# Tuning a minibinder against queuine tRNA-ribosyltransferase

The starting design is a 68-residue minibinder that lays a strand and a helix against queuine tRNA-ribosyltransferase, a tRNA-modifying enzyme, here from Bacillota. All structures and effects on binding are a model's predictions, presumably reasonable but not measured.

Target sequence: MESAKFLADLDMTGYGIGGLSVGEPKPIKYEMLETLMPHMPTDRPRYLMGVGSPDCLVEGAIRGVDMFDCVLQTRIARNGLALTGRGKRMLRNATFEHDFTVIEEGCDCYACRNGFTRAYLRHLVKCKEILASQLITLHNLRFSLRLMEQVRSAIEEDRLLTFRNELAAQGAFD

Starting binder: GVFVEATPNAFLIRAEDGDGEPRPFLAIEPEPEVIDALAEIFAAMDLSEEDKRRAEEALRRLREELEQ

Backbone model:
């Protein structure tokens, strides 16, 4: 019911693309988008539902998707997963037990700006403290907003494919 | 610039500079923790004071609707 009402509001603004996340590999999803998008009306925004990972946002934009329904950022944060420009970090992993760096160096989100370390966040995640979910959500949302600003900039400067290749090379999609 | 628009069921972040052509933007479902996070994020971003004030009002309105 809540998702249907949310989609109805989006439908008033554009054309929705659903059903692509039913278990197929991402290359197949992107191929389906390539097939579908040329046949979609272009007089209103076309939006992709059920996504939010960095690669889906960038690869969707390359294929002409105009808007993204992002629910991923909070859900993965509750499980301790943080998004970075060099790939995702499952902060509960033992790798981060003594990692006293922030989630992402140079990030201006509240957590990174104030020096909350990966090790500290890992501790909070393992203790199931709500503060962990709050801090990682702050980071994941800020990261996603920044990525979309960068995607829009790359479109305007006609360098989106170059930008995608740079992100892939630095591991942003891992 | 960046414009923030709140609807009863969605929080839309879009750019309206230039010619009004469609641009990629995010539609974020308005959960209480998202509203709290976006309030912090927009307060810290390099936005004009007018844009910050509009963002705060949109988030306040959305929170009130969720509490009903």
């Amino acid at each position: 019911m809540e998702s249907a009402k949310f989609l109805a509001d989006l439908d008033m603004t554009g054309y929705g693309i659903g059903g692509l996340s039913v278990g197929e590999p991402k290359p197949i999803k992107y191929e389906m988008l390539e097939t579908l998008m040329p046949h979609m009306p272009t007089d209103r925004p076309r939006y992709l539902m059920g996504v939010g990972s960095p690669d889906c946002l960038v690869e969707g934009a390359i294929r002409g998707v105009d808007m993204f329904d992002c629910v991923l950022q909070t859900r993965i944060a509750r499980n301790g997963l943080a998004l970075t420009g060099r790939g995702k970090r499952m902060l509960r992993n033992a790798t981060f037990e003594h990692d006293f760096t922030v989630i992402e160096e140079g990030c201006d989100c509240y957590a990174c700006r104030n020096g909350f370390t990966r090790a500290y966040l890992r501790h909070l995640v393992k203790c199931k403290e709500i503060l962990a979910s709050q801090l990682i959500t702050l980071h994941n949302l800020r990261f996603s907003l920044r990525l979309m600003e960068q995607v829009r900039s790359a479109i305007e400067e006609d360098r989106l494919l170059t930008f995608r290749n740079e992100l892939a090379a630095q591991g942003a999609f891992d | 610039g960046v414009f923030v628009e709140a609807t009863p069921n969605a929080f839309l972040i879009r750019a309206e500079d230039g010619d009004g052509e469609p641009r990629p933007f995010l539609a974020i479902e308005p959960e209480p923790e998202v509203i709290d996070a976006l309030a912090e994020i927009f307060a810290a971003m390099d936005l004009s004071e007018e844009d910050k004030r509009r963002a705060e009002e949109a988030l306040r309105r959305l929170r009130e609707e969720l509490e009903q």

The binder's third strand pairs with a target strand, with F25 and A27 making backbone hydrogen bonds to target D66, F68 and C70. Between them, binder L26 nestles against target L145 and M148. On the binder's first helix, A37, E40 and I41 gather around target L138, while E33 and E40 form salt bridges with target R78 and R113, respectively.

## 1. P24V and A44R

Do P24V and A44R make the binder–target association less stable?

Prediction: Yes, association becomes less stable.

In the binder's pairing strand, P24 touches target I155 and hydrogen-bonds through its backbone to target R152; valine meets target F68 and M148 instead. On the helix, the new arginine sits beside target R113, where like charges may repel. Binder M45 also loses touch with target R142. Either mutation could be responsible, and neither is kept.

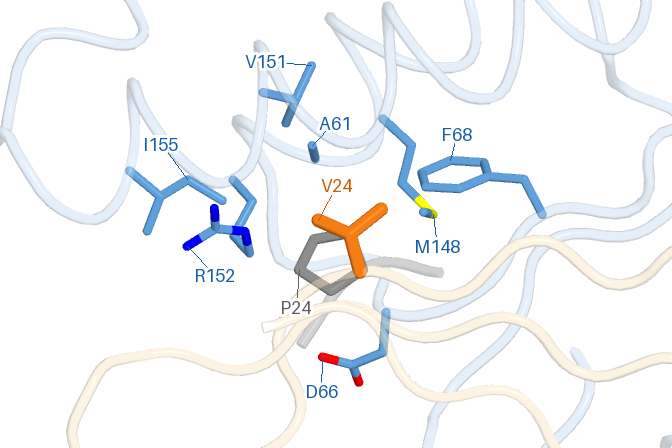
P24V near target F68, M148, R152 and I155, with the old side chain gray, the new one orange and target residues blue. The close-ups each come from a single predicted structure, whose polar contacts are dashed; the text counts only contacts that most of the models share.

## 2. E33I

Is the E33I mutant a better binder, a worse binder, or equivalent?

Prediction: Better binder.

This helix position gives up its salt bridge with target R78 and settles against target S133, Q134 and T137. Binder E31 also gains a hydrogen bond to target T74. Even polar residues offer carbon atoms to pack against, and covering them may be worth more than the charge pair. This becomes the best design so far.

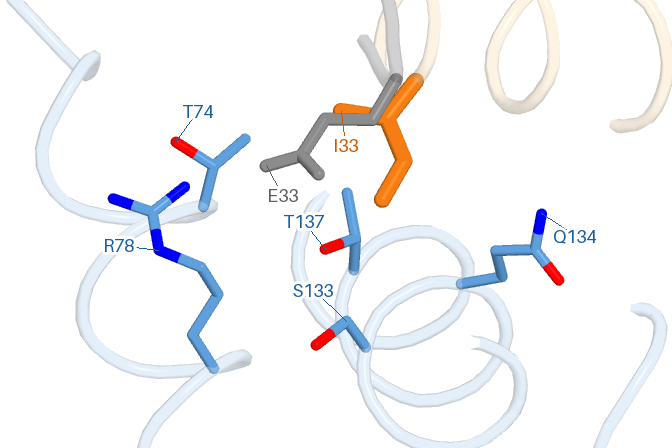
E33I with target T74, R78, S133, Q134 and T137.

## 3. E29R and F42L

What happens to binding with E29R and F42L?

Prediction: It likely stays put.

In the loop after the binder's pairing strand, arginine keeps glutamate's contacts with target F6 and V71 and adds a salt bridge to target D69. Binder T7 and N9 gain contacts with target D9. On the helix, F42 only grazes target L145, and leucine finds no lasting partner. The additions bring no clear net benefit, and both mutations are dropped.

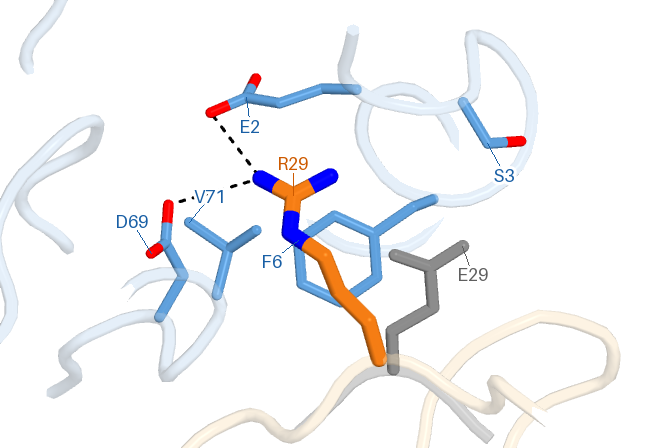
E29R with target F6, D69 and V71.

## 4. M45E

Is M45E likely to be harmful to binding?

Prediction: Yes, likely harmful.

Binder M45, in the loop after the first helix, leans on target R142. Glutamate keeps that contact and adds a salt bridge, while binder I41 gains target L145, so the contacts do not explain the decline. Perhaps pulling water away from the charge costs more than the pairing repays. Methionine stays.

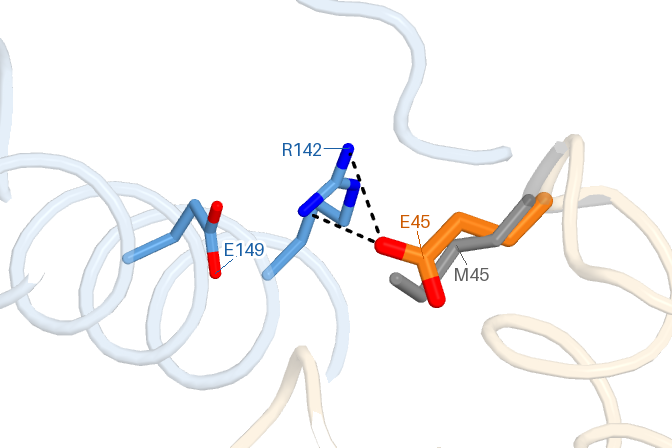
M45E with target R142 and E149.

## 5. I28K and I33V

Do I28K and I33V make the association less stable?

Prediction: Yes, association becomes far less stable.

In the best design so far, I28 on the pairing strand rests on target L141, and I33 covers target S133, Q134 and T137. The mutant cannot be placed reliably. Lysine would bring a charge to a hydrophobic spot and valine would shorten the helix's reach, but their effects cannot be separated. Neither is kept.

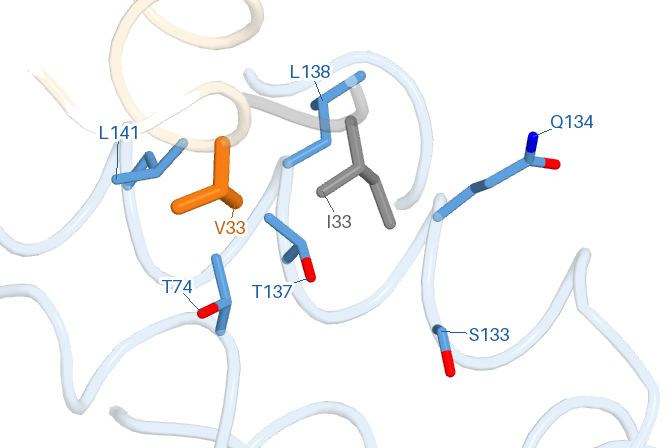
I33V, laid onto the earlier design's pose, near target S133, Q134 and T137.

## 6. E29D

How does E29D rate: better binder, worse binder, or equivalent?

Prediction: Equivalent.

Aspartate keeps the charge but is one carbon shorter, and this binder loop position loses steady contact with target F6 and V71. Those contacts apparently contribute little. Glutamate stays in the best design so far.

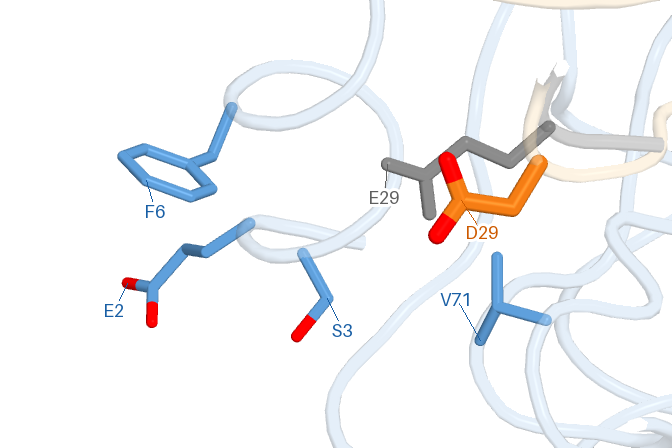
E29D with target F6 and V71.

## 7. A27S and A37F

What happens to binding with A27S and A37F?

Prediction: It likely drops sharply.

Both binder alanines face the target, A27 from the strand against target M67 and A37 from the helix against target L138. No trustworthy arrangement emerges for the mutant. Serine may bury an unpaired hydroxyl, or phenylalanine may be too large for the space. Both alanines stay.

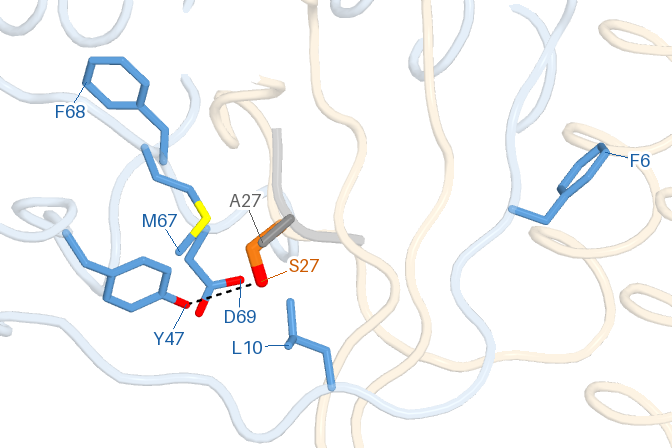
A27S with target F6, Y47, M67 and F68.

## 8. R23W

Is R23W likely to harm binding?

Prediction: No, likely neutral.

At the start of the pairing strand, binder R23 only brushes target D66. Tryptophan lies against target R44 and P45, but binder I28 loses its contact with target L141. The gain and loss may cancel, and the mutation is not kept.

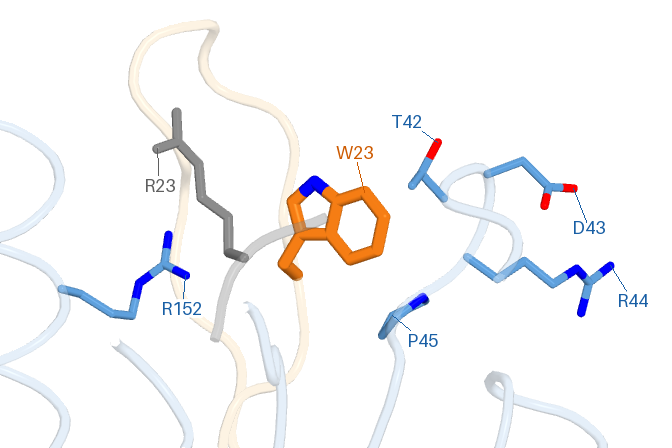
R23W near target R44 and P45, with the old binder laid onto the new pose.

## 9. M45F

Does M45F make the association less stable?

Prediction: Yes, it becomes much less stable.

Phenylalanine touches target R142 just as methionine does, so the contacts leave this large drop unexplained. Since glutamate also fares worse, this binder loop may prefer a flexible, uncharged side chain. Methionine stays again.

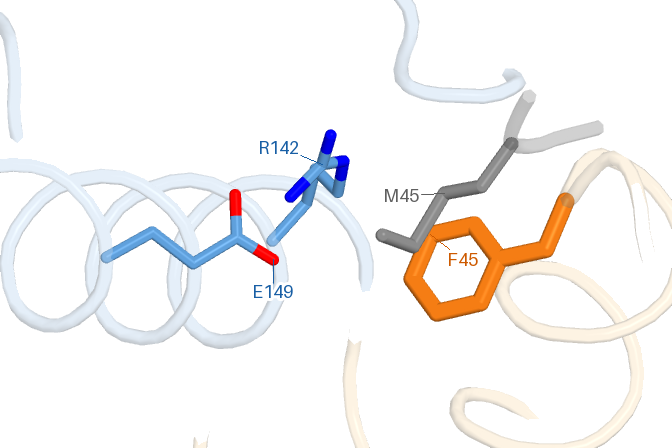
M45F with target R142 and E149.

## 10. A27G and I33V

Do A27G and I33V give a better binder, a worse one, or an equivalent?

Prediction: A far worse binder.

Glycine preserves the strand's backbone bonds to target F68 and C70 but has no methyl group to meet target M67. On the helix, valine keeps target Q134 and T137 but loses S133, and the binder shifts. Thinner packing or a floppier strand could be the cause. I33V appears in both this mutant and mutant 5, but never alone, so its share is uncertain. Neither mutation is kept.

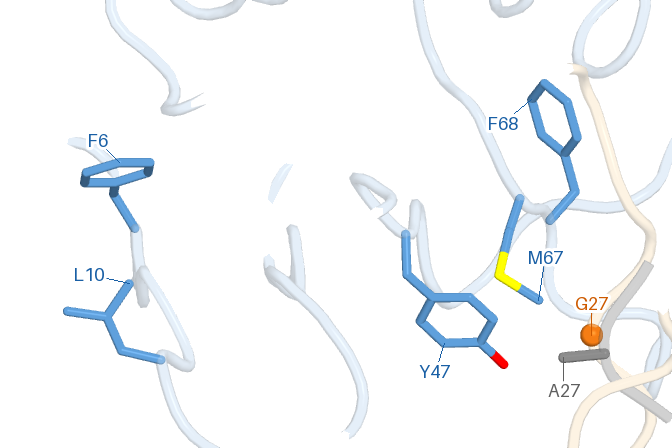
A27G with target F6, Y47, M67 and F68.

## 11. E16Y and F25E

What happens to binding with E16Y and F25E?

Prediction: It likely goes down.

Binder E16, on the second strand, hardly reaches target R152, and tyrosine makes no stable contact. At binder position 25, glutamate keeps the backbone bonds but loses the ring's packing against target P45, D66 and M67. That loss, with a negative charge near D66, is a plausible cause, though it is not isolated. Both mutations are dropped.

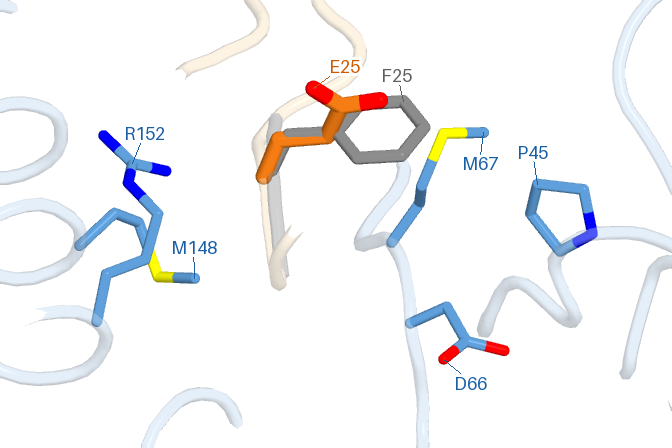
F25E with target P45, D66 and M67.

## 12. P24W and F25Q

Are P24W and F25Q likely to be harmful to binding?

Prediction: No, likely beneficial.

In the best design so far, P24 touches target A61, M148 and I155. Tryptophan spreads over target L145 and M148 and hydrogen-bonds to E149. Next along the strand, glutamine keeps target M67 and the backbone bond to F68 but lets go of P45 and D66.

The binder shifts: its R23 gains a salt bridge to target E149, and its E29 replaces E31 in bonding to target T74. Binder A15 and A27 lose their contacts with target R152 and M67, respectively. Tryptophan's broad ring may outweigh the losses, but the credit belongs to the pair. Both carry forward.

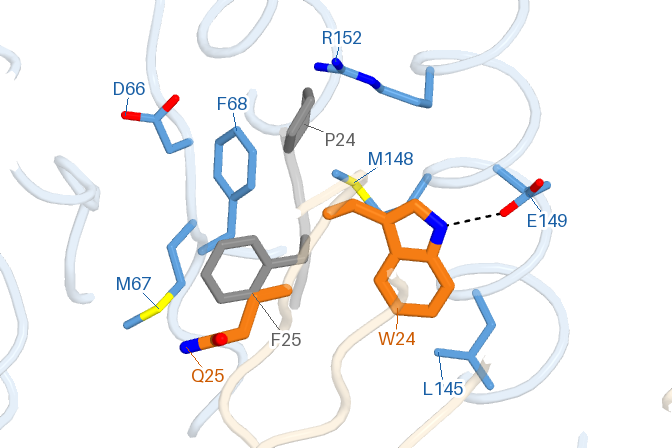
P24W and F25Q with target M67, F68, L145, M148 and E149.

## 13. I28V and E29P

Do I28V and E29P make the association less stable?

Prediction: No, association becomes more stable.

Valine preserves the strand's hydrophobic contact with target L141. Proline still touches target V71 and packs against T74 in place of glutamate's hydrogen bond. Binder E31 regains its bond to that threonine, and binder V34 reaches target L141. Proline's ring may hold the loop in a helpful shape, although valine could also contribute. Both join the best design so far.

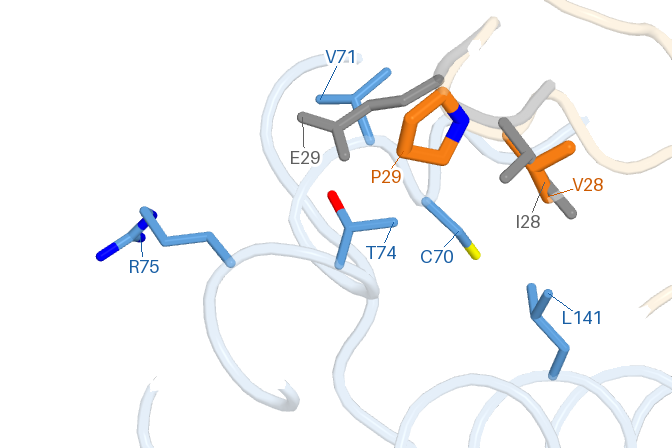
I28V and E29P with target V71, T74 and L141.

## 14. P22I and A37K

With P22I and A37K, is the binder better, worse, or equivalent?

Prediction: Far worse.

Binder P22, in the loop before the pairing strand, only skims target R152, while binder A37 sits against target L138. The mutant has no dependable placement. A long, charged lysine may fit poorly against that leucine, though losing proline could also unsettle the loop. Neither mutation is kept.

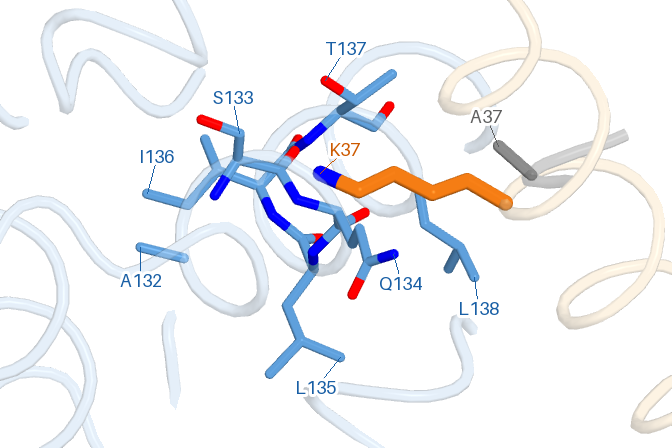
A37K, laid onto the earlier design's pose, near target Q134, T137 and L138.

## 15. E40T and I41Q

What happens to binding with E40T and I41Q?

Prediction: It likely falls steeply.

On the binder helix, E40 touches target Y110 and L138 and pairs with R113, while I41 fits among target L138, L141 and R142. The mutant's position is uncertain. Threonine cannot form the salt bridge and glutamine brings a polar amide to a largely hydrophobic patch, so either could be at fault. Both are dropped.

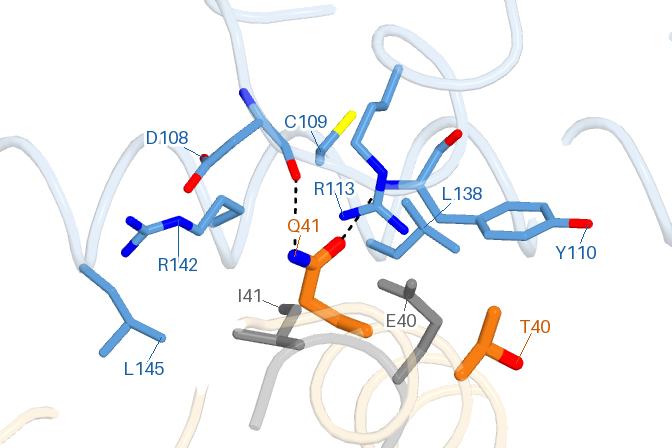
E40T and I41Q with target Y110, R113, L138 and R142.

## What this target wants

The best design overall carries P24W, F25Q, I28V, E29P and E33I. It is predicted to bind far better than the start, with a confidently modelled interface.

Final binder: GVFVEATPNAFLIRAEDGDGEPRWQLAVPPEPIVIDALAEIFAAMDLSEEDKRRAEEALRRLREELEQ

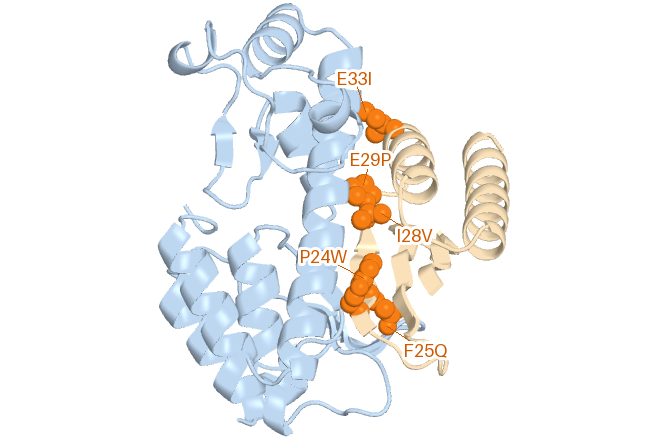
The final complex, with the target pale blue, the binder pale orange and side chains that differ from the start as orange spheres.

The predictions favor a binder strand whose positions 25 and 27 pair with the backbone of target F68 and C70. Hydrophobic side chains alternate with them: binder W24, L26 and V28 cover the target's L141, L145 and M148. Tryptophan at 24 is favored together with glutamine at 25, and valine at 28 together with proline at 29.

On the binder helix, they favor isoleucine over glutamate at 33, against target S133, Q134 and T137. Paired mutations suggest keeping small alanines at binder positions 27 and 37, glutamate at 40 beside target R113, and hydrophobic isoleucine at 41.

The same paired evidence argues against charged or polar side chains at binder positions 28 and 41, bulk at 37, and trimming 27 or 33. Single mutations disfavor glutamate or phenylalanine in place of binder M45. An added salt bridge is no guarantee here, and the predictions lean toward well-fitted hydrophobic packing around the paired strand.